The target was a nucleotidyltransferase domain-containing protein from Bacteroidales: MSTGLSELHVNILKTLCRHYPEIESIVLFCSRAKGCAKQGSDIDIAIKGAHVSLDTIMHLCSELEESTLPFFVDVLHYDTIKNHALQEHIGNVGITL

The starting design was an 86-residue helical minibinder: GVVDRIVEAFKEVLEEYLKKGELSKDRDELREFIRKKIIALFDEKPERLAMLAYKFLYLYIYTVSFDNIEEFIEKMRKRLEEFEKR

Folding the sequences together gives this model.
């Protein structure tokens, strides 16, 4: 299944996340992973990493708002998702970038 | 200032979310509900600060434990203040 993201946009995401070595992987899930993306839709990513702190994710969110990406990126920390159904969904249908 | 208004809007949206038991809503609908509520509270065009606060609320709802709300709000306020100064 195509992510619906250009190679350039995927590379921007990866570059921003690589600023934080504790981030082990990036999983795209929501609309893009389900193939139901709409025009101008936000994308959702789940960051994996047992040592990823809240501070790390907040810094990443700030960098995403300052970036040249033409869409909004919502960020979750996979390892600490409290909703079991959501965590399972991401694990089942998410696309690791 | 603006950060204080954003923090108050964050608390209002969170209270409404908790009252309604929004865990049963479709995620895309919940996201749009939150975005509209944050934007509407400011009676102005969306700002990068409001969008950043929206990301933090989304993060809080799904990943941060209930026990850490005061710490989360303090960290969020500091991050918003730093972002505003840029």
């Amino acid at each position: 299944m195509s992510t619906g993201l250009s190679e350039l946009h995927v590379n921007i995401l990866k570059t921003l996340c690589r600023h934080y070595p504790e981030i082990e992987s990036i999983v795209l899930f929501c609309s893009r992973a389900k193939g139901c993306a709409k025009q101008g839709s936000d994308i959702d990513i789940a960051i994996k990493g047992a040592h990823v702190s809240l501070d790390t994710i907040m810094h990443l969110c700030s960098e995403l708002e300052e970036s040249t990406l033409p869409f909004f990126v919502d960020v979750l920390h996979y390892d600490t998702i409290k909703n079991h159904a959501l965590q399972e969904h991401i694990g089942n249908v998410g696309i690791t970038l | 200032g603006v950060v204080d208004r954003i923090v108050e809007a964050f608390k209002e949206v969170l209270e409404e979310y908790l009252k309604k038991g929004e865990l049963s809503k479709d995620r895309d609908e919940l996201r749009e509900f939150i975005r509209k509520k944050i934007i509407a509270l400011f009676d102005e065009k969306p700002e990068r600060l409001a969008m950043l606060a929206y990301k933090f609320l989304y993060l809080y709802i799904y990943t941060v434990s209930f026990d850490n709300i005061e710490e989360f709000i303090e960290k969020m306020r500091k991050r918003l203040e730093e972002f505003e100064k840029r």

The site on the target spanned a helix bearing Leu54, Ile57 and Met58, and a strand bearing Phe72 and Leu76. Acidic residues bordered these hydrophobic ones, with Asp42, Asp44 and Asp74 in one cluster and Glu65 and Glu66 in another. The binder laid its third and fourth helices across this surface, while its second helix faced the aspartates. All contacts and effects here were computed from predicted structures of the interface, not measured.

The first design, M51I/Y62R/R86M, had a strongly negative predicted effect. Arg62 kept the old tyrosine's contacts with target Leu76 and Lys82 but lost Leu86, and Met86 gave up a salt bridge to target Glu66. Placing a charge against a leucine while removing a well-paired charge elsewhere may have been costly.

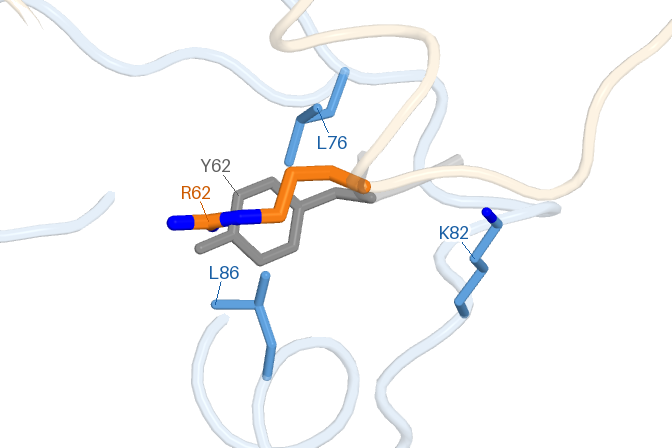
Y62R near target Leu76, Lys82 and Leu86, with the old side chain gray, the new one orange and target residues blue. These views use one predicted model apiece and draw its polar contacts as dashes; the discussion ignores those that don't recur across predictions.

Y62Q/T63E/F83L was also strongly negative against the start. It could not be placed reliably on the target, so its contacts were unknown. It removed two rings from the interface: Tyr62, and Phe83, which had rested on target Ser62, Glu65 and Glu66.

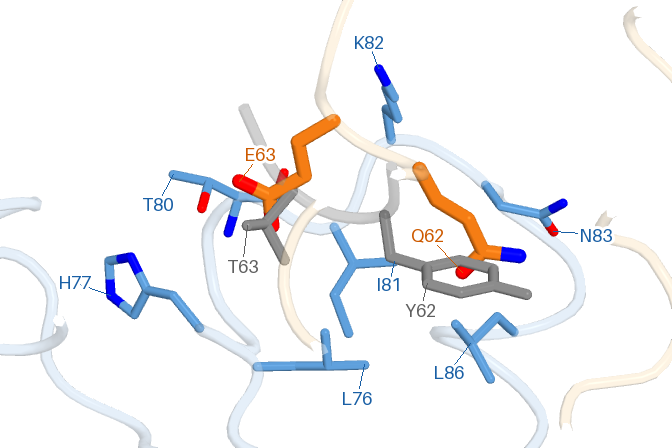
Y62Q/T63E laid onto the earlier design's pose, near target Leu76, Thr80 and Lys82.

With R31K/R79Y, the predicted effect was positive, and this became the running best. Lys31 kept the salt bridges to target Asp44 and Asp74 and added Asp42. On the fourth helix, Tyr79 preserved the arginine's contacts with target Met58 and His59 and added a hydrogen bond to Asp55. Either replacement could have supplied the gain.

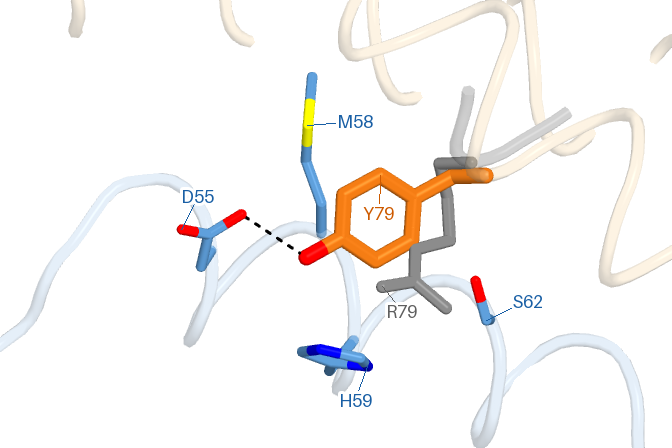
R79Y beside target Asp55, Met58 and His59.

F56Y/Y58F/F66M made little predicted difference and was set aside. Tyr56 gained a hydrogen bond to the backbone of target Met58, while Phe58, lacking a hydroxyl, lost one to target Asp44. In a binder loop, Met66 let go of target Leu54. Gains and losses may have cancelled.

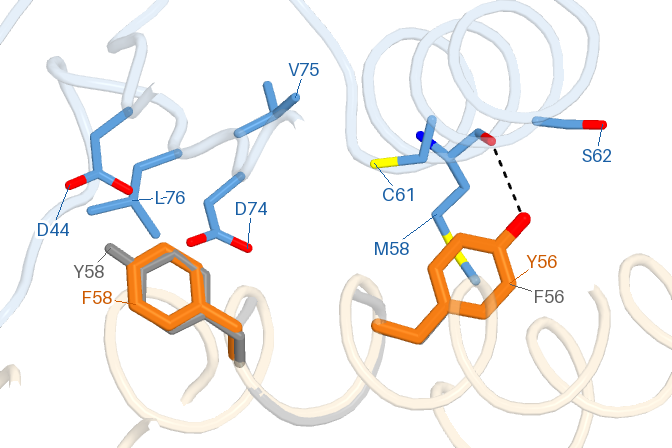
F56Y/Y58F with target Asp44, Met58, Cys61 and Asp74.

The predicted effect of R48K/M51F was neutral, and neither replacement was kept. Lys48 hydrogen-bonded to the backbone of target Glu65, which the arginine had only grazed. Phe51 leaned on target Phe72 as methionine had.

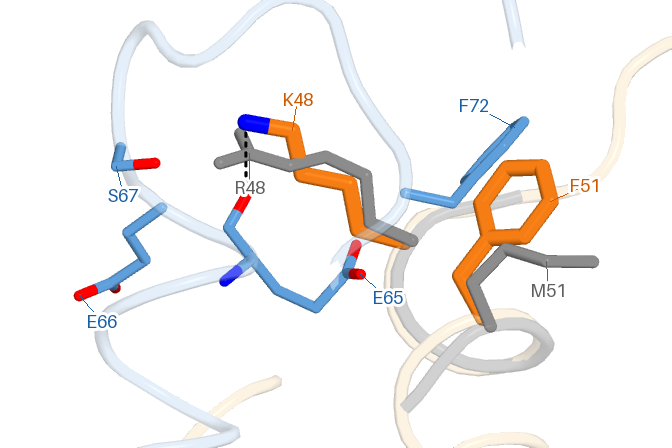
R48K/M51F near target Glu65 and Phe72.

For F56L/F83W, the prediction was strongly negative. Leu56 still met target Met58, but Trp83 held only target Ser62, losing Glu65 and Glu66. Binder Tyr79 also lost its hydrogen bond to target Asp55. A smaller side chain at 56 and a bulkier one at 83 may have altered how the two helices sat.

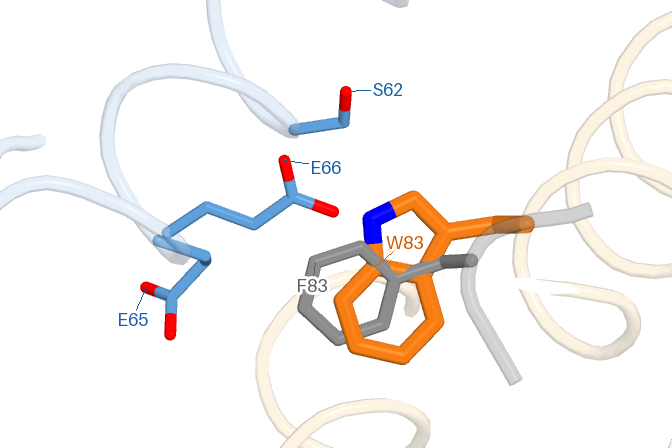
F83W beside target Ser62, Glu65 and Glu66.

R27P/F56L/F72A likewise had a large negative predicted effect. Pro27 lost the arginine's salt bridge to target Asp44, while Leu56 stayed on target Met58. Shrinking binder Phe72 to alanine removed its packing against target Leu54 and Met58, probably leaving that hydrophobic patch poorly covered.

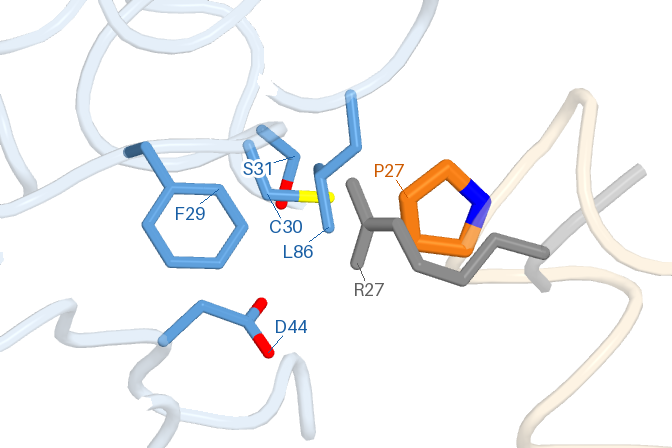
R27P near target Ser31, Asp44 and Leu86.

R35Q/M51Q/F56M came out strongly negative. The model gave no trustworthy placement, leaving the cause open. The replaced residues had provided a salt bridge to target Asp42 and hydrophobic contacts with target Phe72 and Met58.

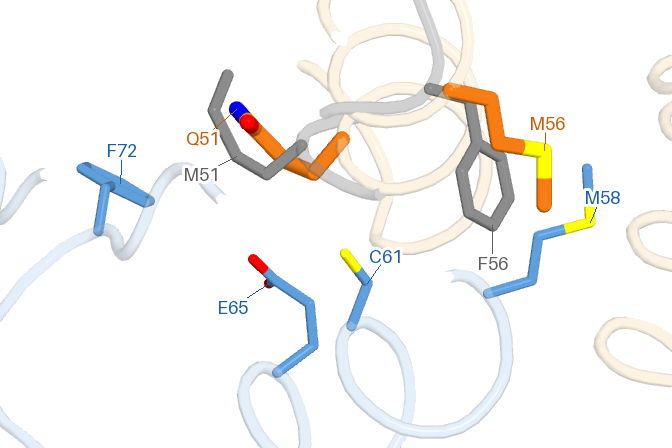
M51Q/F56M with target Met58, Glu65 and Phe72.

A53L/K75L had a positive predicted effect and was carried forward. Leu75 lay against target Leu54, Asp55 and Met58 as the lysine had, and binder Lys78 took over the salt bridge to Asp55. Leucine plausibly suited this largely greasy spot better. Position 53 made no lasting target contact before or after, though it may have helped within the binder.

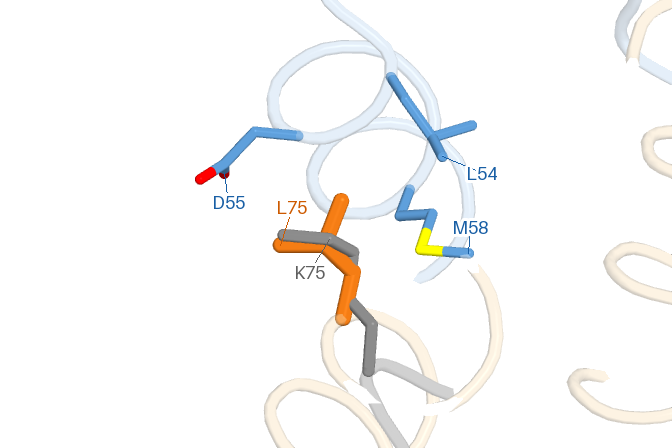
K75L beside target Leu54, Asp55 and Met58.

Against this new running best, F72L/K78R was strongly negative, with no dependable predicted arrangement. Arginine retained the charge that had paired with target Asp55, so suspicion fell more on the loss of the binder's Phe72 ring from target Leu54 and Met58, as in the earlier alanine design.

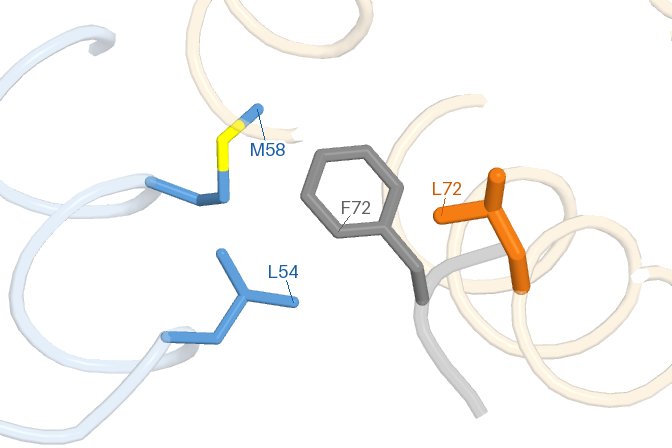
F72L near target Leu54 and Met58.

The predicted effect of R27P/T63Q was strongly negative. Where threonine had simply packed, Gln63 formed hydrogen bonds to target Thr80 and the backbone of His77. However, target Asp44 lost both its salt bridge from binder Arg27 and its hydrogen bond from binder Tyr58, which may have outweighed those additions.

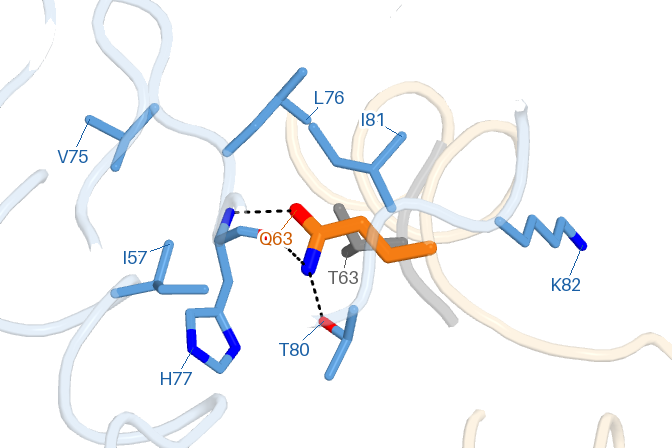
T63Q among target His77, Thr80 and Ile81.

Y62M/T63Q/V64G gave a positive predicted effect and became the running best. Gln63 made the same new hydrogen bonds, and its backbone took over the bond to target Lys82 from position 62. Met62 kept only target Leu76, Gly64 brushed target Lys82 as valine had, and binder Ser65 gained a hydrogen bond to the backbone of target Thr80. More flexible neighbours may have let the glutamine settle in, this time with Arg27 intact.

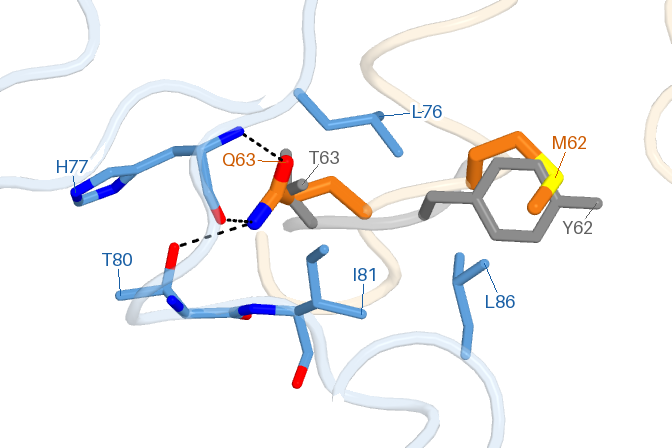
Y62M/T63Q with target Leu76, His77, Thr80 and Ile81.

R27P/M51N left the prediction essentially unchanged and was not adopted. Pro27 touched target Cys30 instead of Phe29 and lost the Asp44 salt bridge. Asn51 stayed on target Phe72 and added a hydrogen bond to Glu65. Arg27 thus appeared dispensable in this setting.

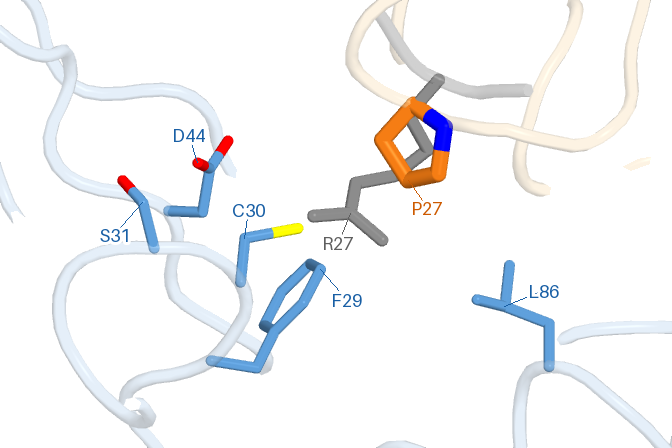
R27P near target Phe29, Cys30 and Asp44.

For K55M/L59F/K78L, the predicted effect was negative. Phe59 reached more of the target than leucine had, adding Leu54 and His77. But Met55 could not replace the lysine's salt bridge to target Glu65 or its hydrogen bond to the Val73 backbone, and Leu78 abandoned target Asp55. Extra packing apparently did not repay the lost polar contacts.

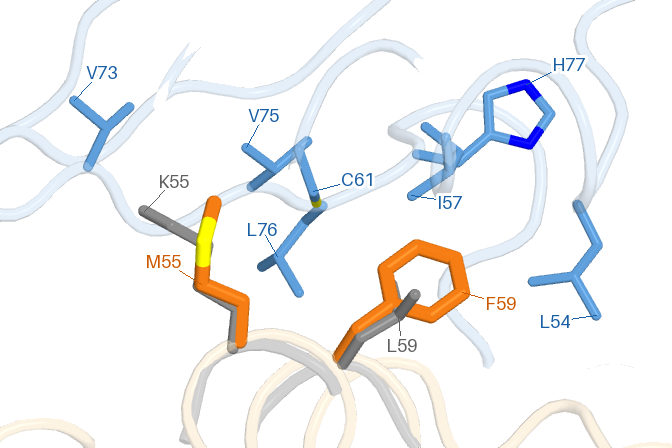
K55M/L59F among target Ile57, Cys61, Val73 and Leu76.

M51N/I69E was neutral in the prediction, so the running best stood. Asn51 again added a hydrogen bond to target Glu65 without evident benefit, and position 69 had no stable contact with the target in either form.

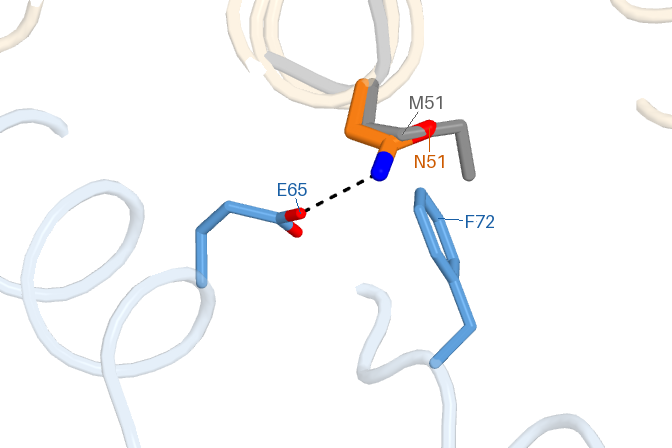
M51N beside target Glu65 and Phe72.

R27K/K31E produced a negative predicted effect. Lys27 paired with target Asp42, Asp44 and Asp74, whereas arginine had paired with Asp44. Glu31 traded its aspartate partners for target Arg32. Each also sat near a like charge, Lys27 by target Arg32 and Glu31 by target Asp42, so repulsion was a plausible cause.

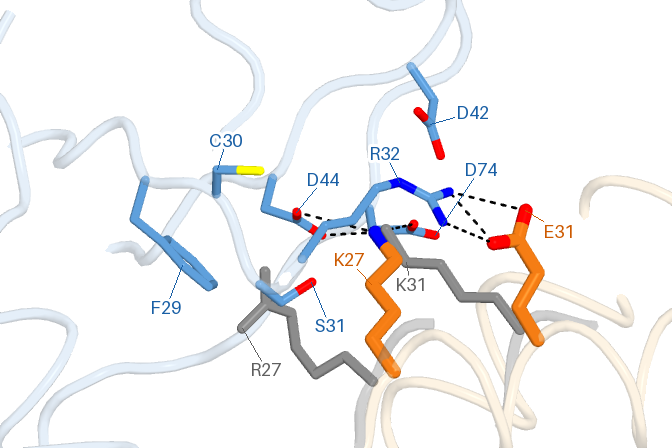
R27K/K31E with target Arg32, Asp42, Asp44 and Asp74.

The prediction for R27P/Y58N was negative too. The short Asn58 still touched target Asp74 but lost the tyrosine's packing on Leu76 and its hydrogen bond to Asp44. Pro27 shifted to target Ser31 and Arg32, depriving Asp44 of another partner.

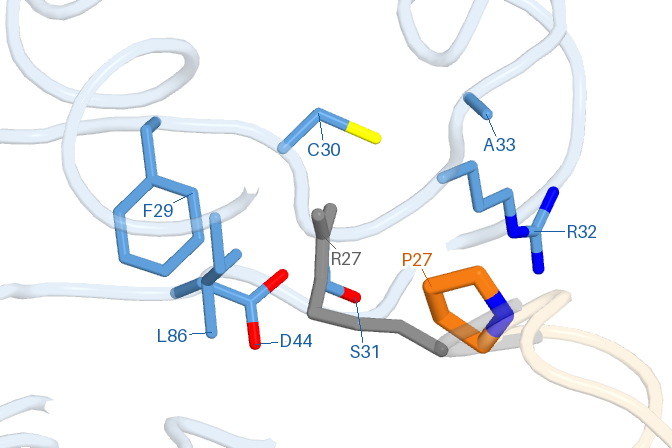
R27P near target Ser31, Arg32 and Asp44.

M51N/Y58N/N68R had a negative predicted effect. Asn58 shed the same contacts, Asn51 behaved as before, and Arg68 made no lasting contact, although binder Ser65 lost its hold on target Thr80. Since Asn51 and Phe58 had each appeared in neutral designs, the missing ring at 58 was the likeliest explanation.

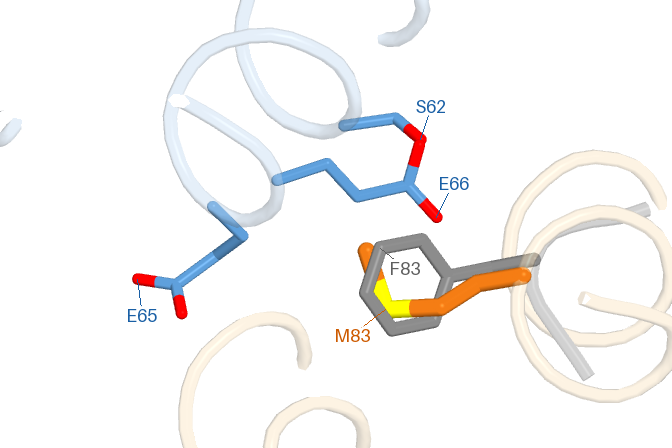
F83M beside target Ser62, Glu65 and Glu66.

Y54H/F83M, which was tried between those two Asn58 designs, had a neutral predicted effect and was not kept. His54 rested on target Phe72 as tyrosine had, and Met83 retained target Ser62 and Glu66 while losing Glu65.

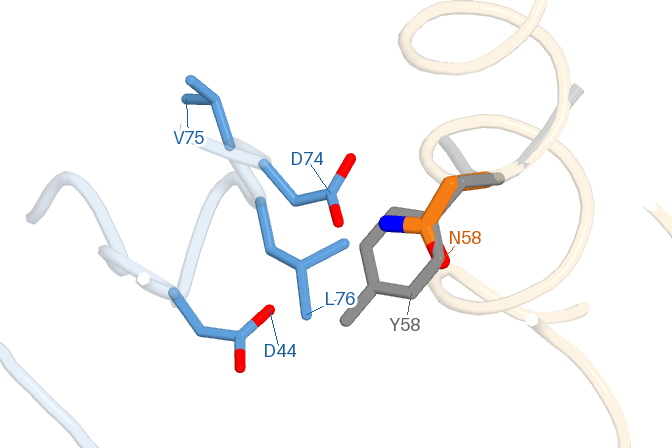
Y58N with target Asp44, Asp74 and Leu76.

The best design overall combined R31K/A53L/Y62M/T63Q/V64G/K75L/R79Y, with a confidently modelled interface and a strongly positive predicted effect relative to the start: GVVDRIVEAFKEVLEEYLKKGELSKDRDELKEFIRKKIIALFDEKPERLAMLLYKFLYLYIMQGSFDNIEEFIELMRKYLEEFEKR

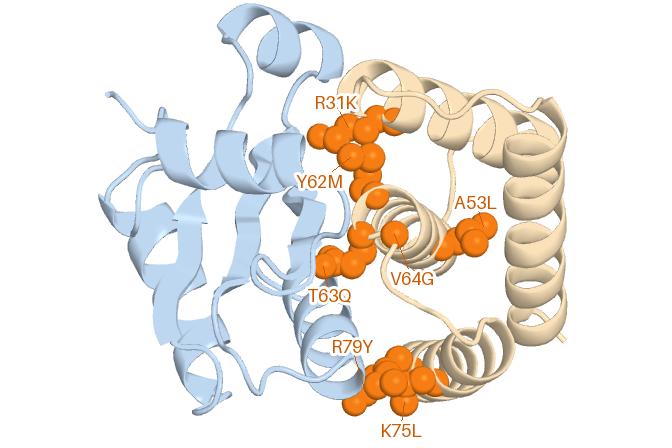
The whole final complex, with the target pale blue, the binder pale orange and side chains that differ from the start as orange spheres.

The predictions favored a binder that covered target Leu54 and Met58 with hydrophobic side chains, including aromatic rings at 56 and 72 and leucine at 75, and that held a ring at binder position 58 against target Asp74 and Leu76. Around this core they favored positive charges facing the target's acids: Lys31 and Arg35 at the aspartate cluster, Lys55 at Glu65 and Lys78 at Asp55. Binder Tyr79 and Gln63, the latter flanked by methionine and glycine, supplied hydrogen bonds at the edges.

Binder positions 48, 51 and 54 tolerated some variety. The predictions disfavored designs that removed the rings at 56, 58 or 72, put arginine or glutamine at 62 or tryptophan at 83, reversed the charge at 31, or stripped it from 55 and 78. Because replacements always came in groups, these preferences for individual positions remained inferences.